# Designing a minibinder against Mobile mystery protein A

The target was the bacterial Mobile mystery protein A.

Target sequence: MKVRETARRQYIQIVDAAAAQLQTLRTPGEGWLSTLRKALGMSGAQVAARAGVSRAAVYQAERNECDGAITIAQMHKLAEAMGGRFVYAVIPDTGRVEDMIQAQARRVAKDLVLGASAHMALEQQSLPREQTAQRIDELTDELARDMPPGFWHAG

Starting binder sequence: GIVYINYLRLRSGRRYAVIIYRDPADGSGRLDQVVLDVDRPREPLNLSDDELDELEALLEEAERARQ

Predicted starting complex, target first:
Amino acid sequence: MKVRETARRQYIQIVDAAAAQLQTLRTPGEGWLSTLRKALGMSGAQVAARAGVSRAAVYQAERNECDGAITIAQMHKLAEAMGGRFVYAVIPDTGRVEDMIQAQARRVAKDLVLGASAHMALEQQSLPREQTAQRIDELTDELARDMPPGFWHAG
Amino acid sequence: GIVYINYLRLRSGRRYAVIIYRDPADGSGRLDQVVLDVDRPREPLNLSDDELDELEALLEEAERARQ
């Protein structure tokens, strides 16, 4: 077995472990910095003093978090100032990494099977609809296992 | 159970173990593989694409020498 394939499976485990813990987590509408600050009963001024910044900077950082304009470094800084820890992850939108691979495999399989069916129709040899669906399912499983060159080009 | 361990050293000096084992839960006796940093074996894998290529080449060389 190749090292790269072994490593890929280990990276999948890292992502899926995070996904398993985070799938139901919802970001508060006012952001995590504001939420933790209020949970601690801290004012913006108290966070500012602990972080060595102005009170206005704390409130701006809270707005920036909600707008997606805050840096990861600033998230760490303000969480630490409150005695907390900032953690983040990039996980599948739903489910596991394998579900993403299967979805891509199905897209690629559809393109190949429907492309072949169009060619066969021009030669009067097109498959029935049910057989086409079965071919897509079979090819999907093969592509998900093999992930050949170009697998991620479509998308 | 562990069947074999390839100890490999990257040019950077980082040390890896490629461990070949038989999964006790798998009745088929099929071999499986894991890649671990020798100095931090419980931490998530952290290999650049270049390090992966280097490690692959080192493993292939080690397996040829063992035959």

All structures and binding outcomes described here were predicted by computer rather than measured.

## The binder's loop and third strand

The first variant applied L45M+D53L to the starting design. In the binder's loop, L45 had rested against target A7, Q10 and Y11, while D53 in its helix had formed a salt bridge with target R4. The variant ranked far worse, and the starting design remained the template. No reliable complex was predicted. Leucine cannot pair with arginine's positive charge, which offered one explanation, although the loop mutation may also have contributed.

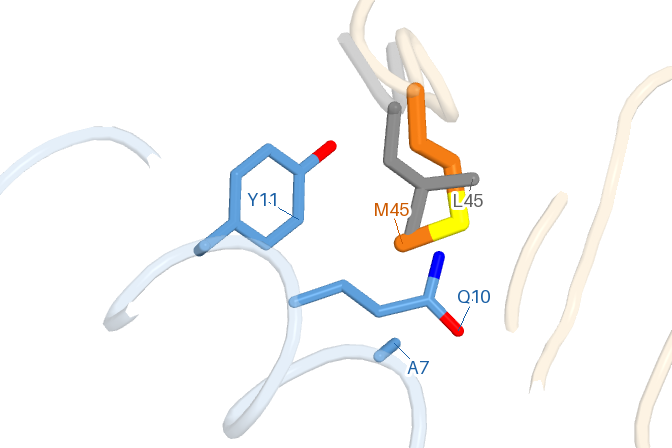
L45M is shown beside target A7, Q10 and Y11, with the old side chain in gray, the new one in orange and target residues in blue. In every panel, a dashed line is a polar contact in that particular model; the text counts only contacts that most of the models share.

V35L lengthened a side chain on the binder's third strand, where valine had touched target T6 and made a backbone hydrogen bond to target Q10. This was computed to be favorable, and the variant became the template. Leucine kept both interactions and also reached target V3 and A7, suggesting that its extra carbon helped cover these small nonpolar side chains.

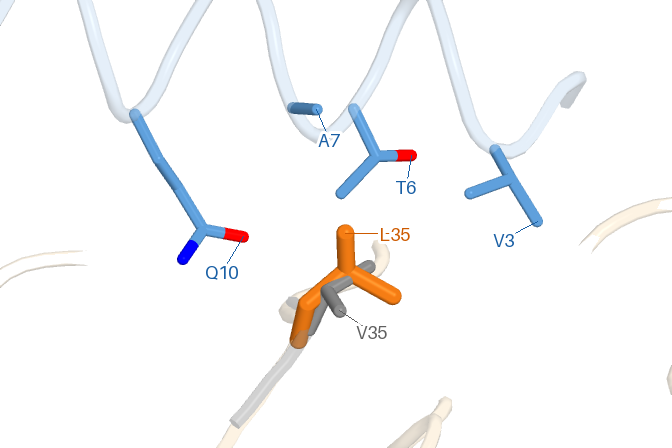
V35L is shown with target V3, T6, A7 and Q10.

## The binder's helix and target K2, V3 and R4

L52I+L59H changed two helix leucines, of which L52 had lain against target R4 and L59 against target V3. The pair was predicted to strengthen binding and was carried forward. Each new residue kept its predecessor's partner, while binder L35 lost its packing against target V3, T6 and A7. The contacts did not explain the gain, and neither mutation could be credited alone.

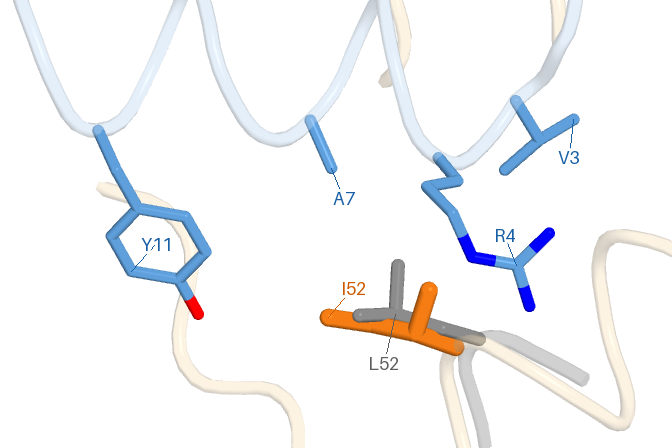
L52I is shown with target V3, R4, A7 and Y11.

D53V+E56D altered two acidic helix residues. D53 had paired with target R4, and E56 had packed against target K2 and V3 while hydrogen bonding to the backbone of V3 and R4. The result was computed to be strongly unfavorable, so the template stayed. The binder could not be placed with confidence. Valine removed a charge, and aspartate, one carbon shorter than glutamate, may have fallen short of the target backbone.

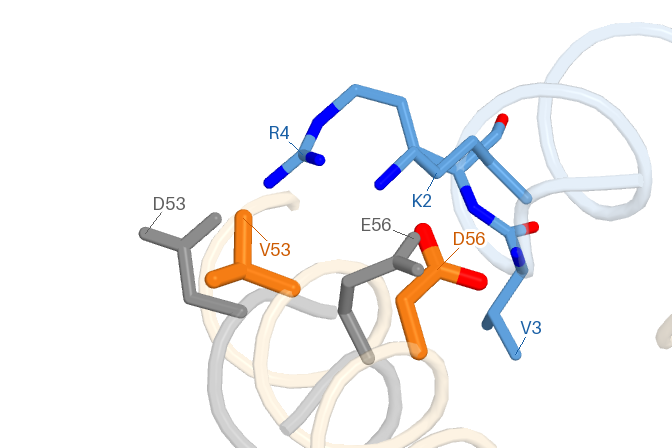
D53V+E56D is laid onto the earlier design's pose beside target K2, V3 and R4.

In D53P+L55G, the mutations replaced the salt bridge partner of target R4 and a leucine that only grazed target V3. This variant ranked far below the template and was dropped. It had no dependable bound arrangement. Beyond the lost charge, the helix itself may have suffered, since proline lacks a backbone hydrogen bond donor and glycine makes a chain more flexible.

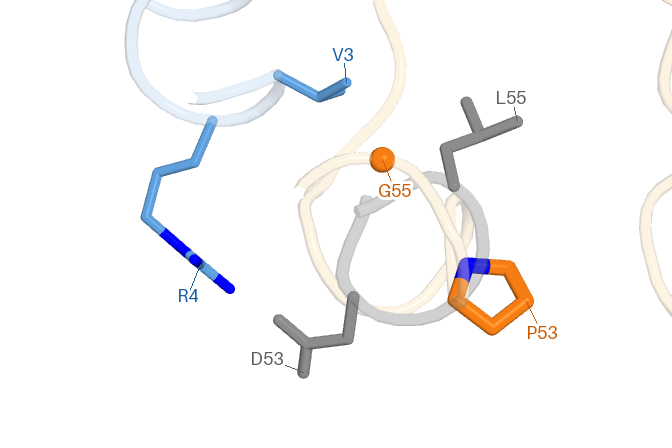
D53P+L55G is overlaid on the earlier design's pose with target V3 and R4.

E60L exchanged a helix glutamate, which had formed a salt bridge with target K2, for leucine. Predicted binding was essentially unchanged, and the template kept E60. Leucine made no lasting contact with the target. The bridge therefore seemed to contribute little, as is common for charge pairs exposed to water.

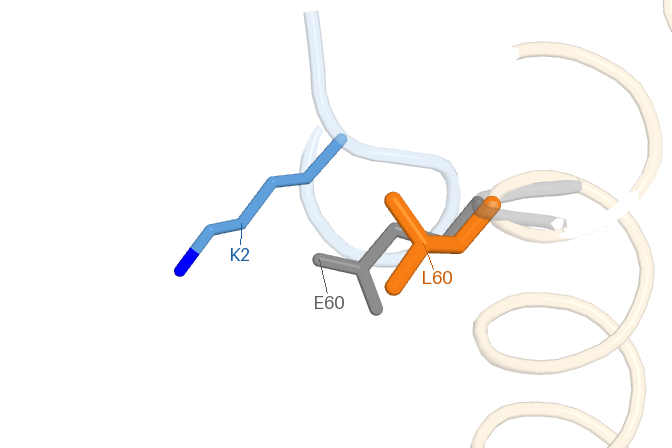
E60L is shown with target K2.

N46M+E56I combined a mutation at loop residue N46, which had brushed target Y11, with one at E56, which had bonded to the backbone of target V3 and R4. The combination was predicted to weaken binding and was set aside. M46 stayed marginal, and I56 touched target V3 and R4 without hydrogen bonds, a likely cost. Binder L35 regained its packing, but binder L45, I52 and E60 lost their respective interactions with target Q10, R4 and K2.

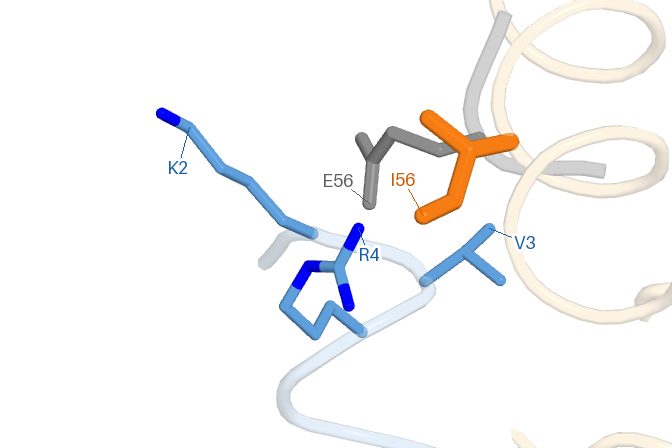
E56I is shown with target K2, V3 and R4.

L55W put a large aromatic ring where leucine had made only glancing contact with target V3. It ranked far worse and was not kept. Tryptophan did pack against V3, and binder L35 again met target V3, T6 and A7, so the contacts did not account for the result. The ring may have been hard to accommodate between the binder's own structure and the target.

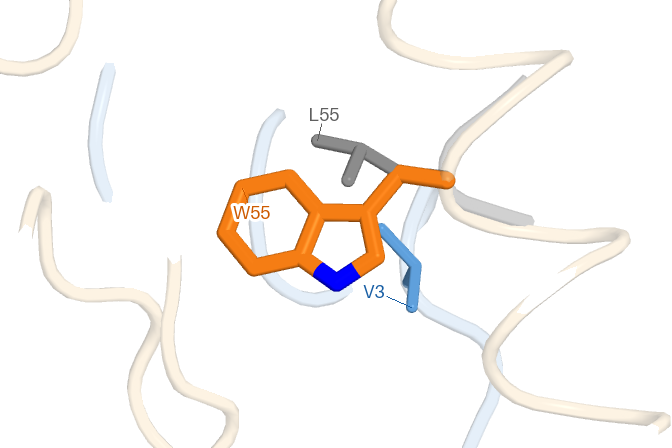
L55W is shown with target V3.

## Strand, loop and helix along the target's helical face

L35A+D53F shortened the strand residue whose backbone bonded to target Q10 and replaced the aspartate paired with target R4. Binding was predicted to weaken greatly, leaving the template in place. No convincing complex emerged. Alanine could still offer a backbone hydrogen bond but little surface for packing, and phenylalanine could not form a salt bridge, so either mutation might have been responsible.

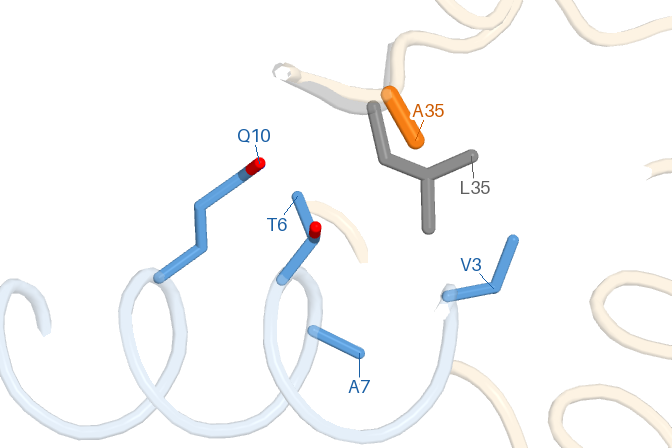
L35A is laid onto the earlier design's pose with target V3, T6, A7 and Q10.

L45W+E60D enlarged the loop leucine lying against target A7, Q10 and Y11, and shortened the glutamate paired with target K2. The pair was computed to be highly unfavorable and was discarded. W45 kept the leucine's partners, reached target I14 and hydrogen bonded to target Y11, while binder P44 lost its contact with I14. D60 scarcely reached target K2. Binder E56 took over that salt bridge but lost its bond to the backbone of target V3. Because E60 had appeared replaceable, disruption by the bulky tryptophan seemed the likelier cause, though it was not tested alone.

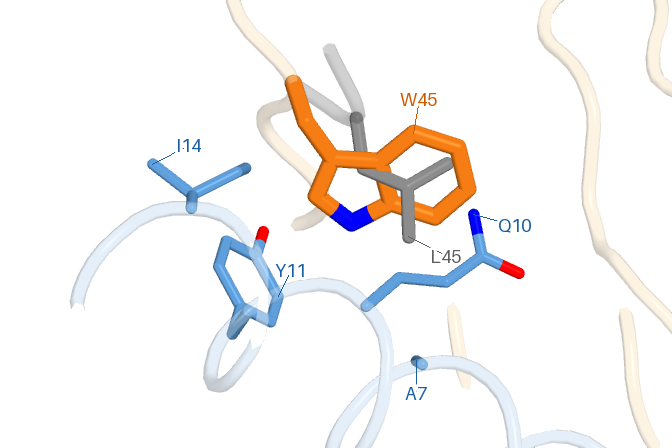
L45W is shown with target A7, Q10, Y11 and I14.

L47K+E56S changed a loop residue whose backbone bonded to target Y11, together with the glutamate that reached the backbone of target V3 and R4. The variant ranked far worse, and the template stood. The binder's position on the target was left uncertain. Serine was probably too short to stand in for glutamate, and a charged lysine may have unsettled the loop.

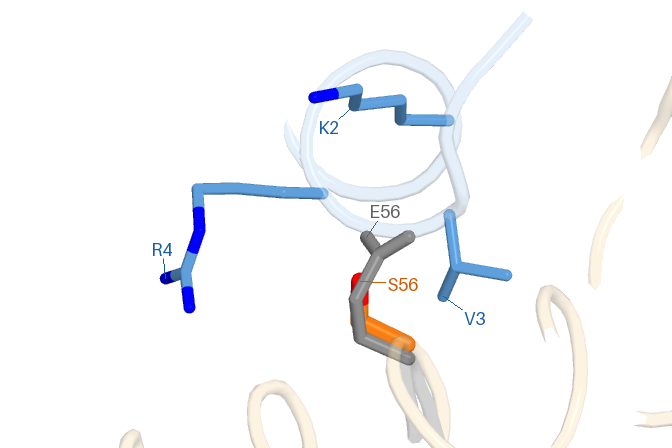
E56S is shown with target K2, V3 and R4.

D53Q+L55Y placed a neutral amide at the helix position paired with target R4, and an aromatic ring where leucine had skimmed target V3. It was predicted to weaken binding sharply and was rejected. No trustworthy complex was obtained. Glutamine's polarity may have been a poor substitute for charge, and tyrosine may have crowded position 55, as suspected for tryptophan.

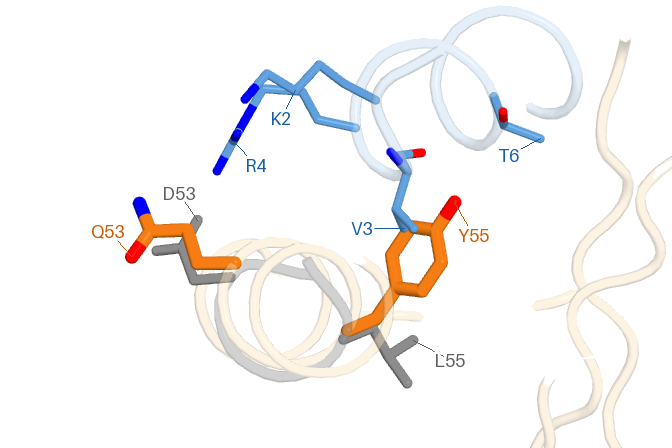
D53Q+L55Y is laid onto the earlier design's pose with target K2, V3, R4 and T6.

E56I was then made alone, replacing the side chain that touched target K2 and V3 and bonded to the nearby backbone. It was computed to be unfavorable and was not adopted. Isoleucine again lay against target V3 and R4, and binder L45, I52 and E60 lost the same interactions as in N46M+E56I. Binder Q33 gained a backbone hydrogen bond to target R9, and binder L35 gained packing against target V3 and T6. Apparently these gains could not make up for the carboxylate's hydrogen bonds to the target backbone.

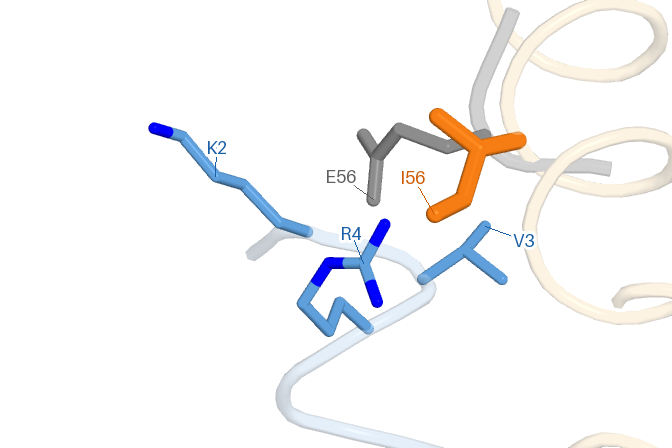
E56I is shown beside target K2, V3 and R4.

## The binder's third strand and target M1 to Q10

Q33I+D53E lengthened the acidic partner of target R4 and replaced a strand glutamine that had touched target M1 and T6, hydrogen bonding to both. The variant ranked worse, so the template was retained. I33 lay against target K2 and T6 without those bonds, and E53 hardly met target R4. The salt bridges from binder D32 to target R9 and from binder E60 to target K2 also disappeared. Length as well as charge may have mattered at position 53, though Q33I could have shared the cost.

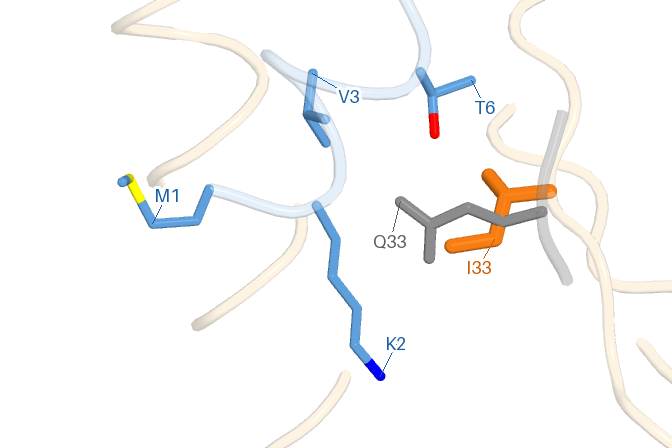
Q33I is shown with target M1, K2, V3 and T6.

Q33M+V34H changed the same glutamine and its neighbor, a valine in faint contact with target T6 and Q10. The pair was predicted to strengthen binding and became the template. M33 spread across target M1, K2, V3 and T6, while H34 packed against target Q10 and hydrogen bonded to it. Binder L35 recovered its packing, although binder L45 lost target Q10 and binder E60 lost its salt bridge. Broader nonpolar coverage and the new hydrogen bond may both have helped, but their effects were not separated.

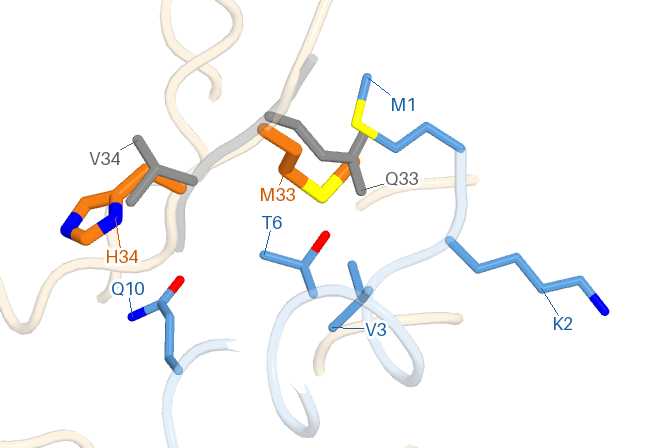
Q33M+V34H is shown with target M1, K2, V3, T6 and Q10.

D32H+L47F replaced the strand aspartate paired with target R9 and the loop leucine whose backbone bonded to target Y11. This was computed to be unfavorable, and the template was unchanged. H32 only brushed target M1, whereas F47 preserved the backbone bond. Binder L45 regained target Q10, and binder I52 lost contact with target A7. The missing salt bridge was the most apparent explanation, though phenylalanine could not be cleared.

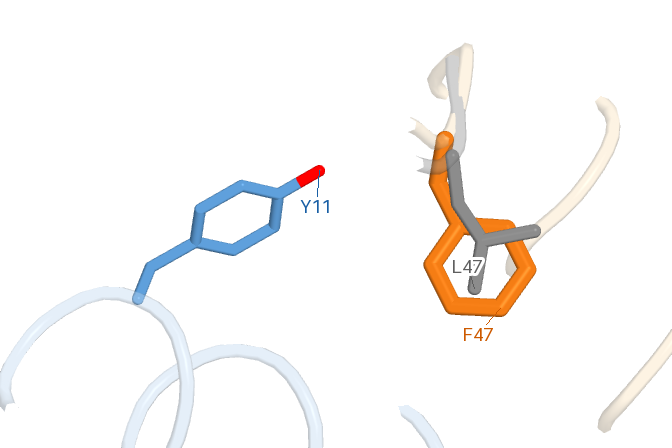
L47F is shown with target Y11.

M33Q+L35V restored two starting residues on the strand. M33 had covered target M1, K2, V3 and T6, and L35 had covered target V3, T6, A7 and Q10. The variant ranked worse and was not kept. Glutamine touched target M1 and T6 and hydrogen bonded to T6, while valine kept only T6 and the backbone bond to Q10. Binder I52 also lost target A7, and binder E56 lost its bond to target V3. Reduced nonpolar coverage probably outweighed the restored hydrogen bond.

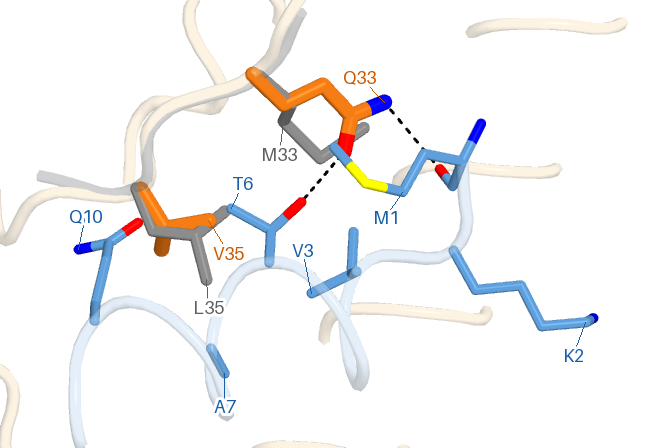
M33Q+L35V is shown with target M1, K2, V3, T6, A7 and Q10.

## The whole interface

The best design carried Q33M+V34H+V35L+L52I+L59H. It ranked far better than the start, and its interface was predicted with confidence.

Final binder sequence: GIVYINYLRLRSGRRYAVIIYRDPADGSGRLDMHLLDVDRPREPLNLSDDEIDELEALHEEAERARQ

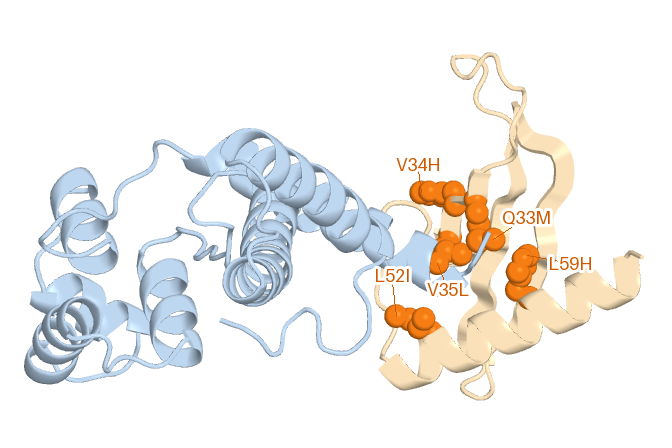
The whole final complex is shown with the target in pale blue, the binder in pale orange and the side chains that differ from the start as orange spheres.

The predictions favored three acidic binder residues: D53 paired with target R4, E56 bonded to the backbone of target V3 and R4, and D32 paired with target R9. Every variant that altered one ranked lower, although only E56 was changed alone. The charge at E60 appeared dispensable.

Around these, the predictions favored medium-sized nonpolar side chains. Binder M33, L35 and L55 surrounded target V3, I52 met target R4 and A7, and L45 lay against target A7 and Y11. Binder H34 bonded to target Q10, H59 touched target V3, P44 touched target I14, and the backbone of L47 bonded to target Y11. The predictions argued against removing or resizing the three acidic side chains, shortening position 35, placing large aromatic rings at 45 or 55, and putting proline or glycine in the helix, though most of that evidence came from paired mutations.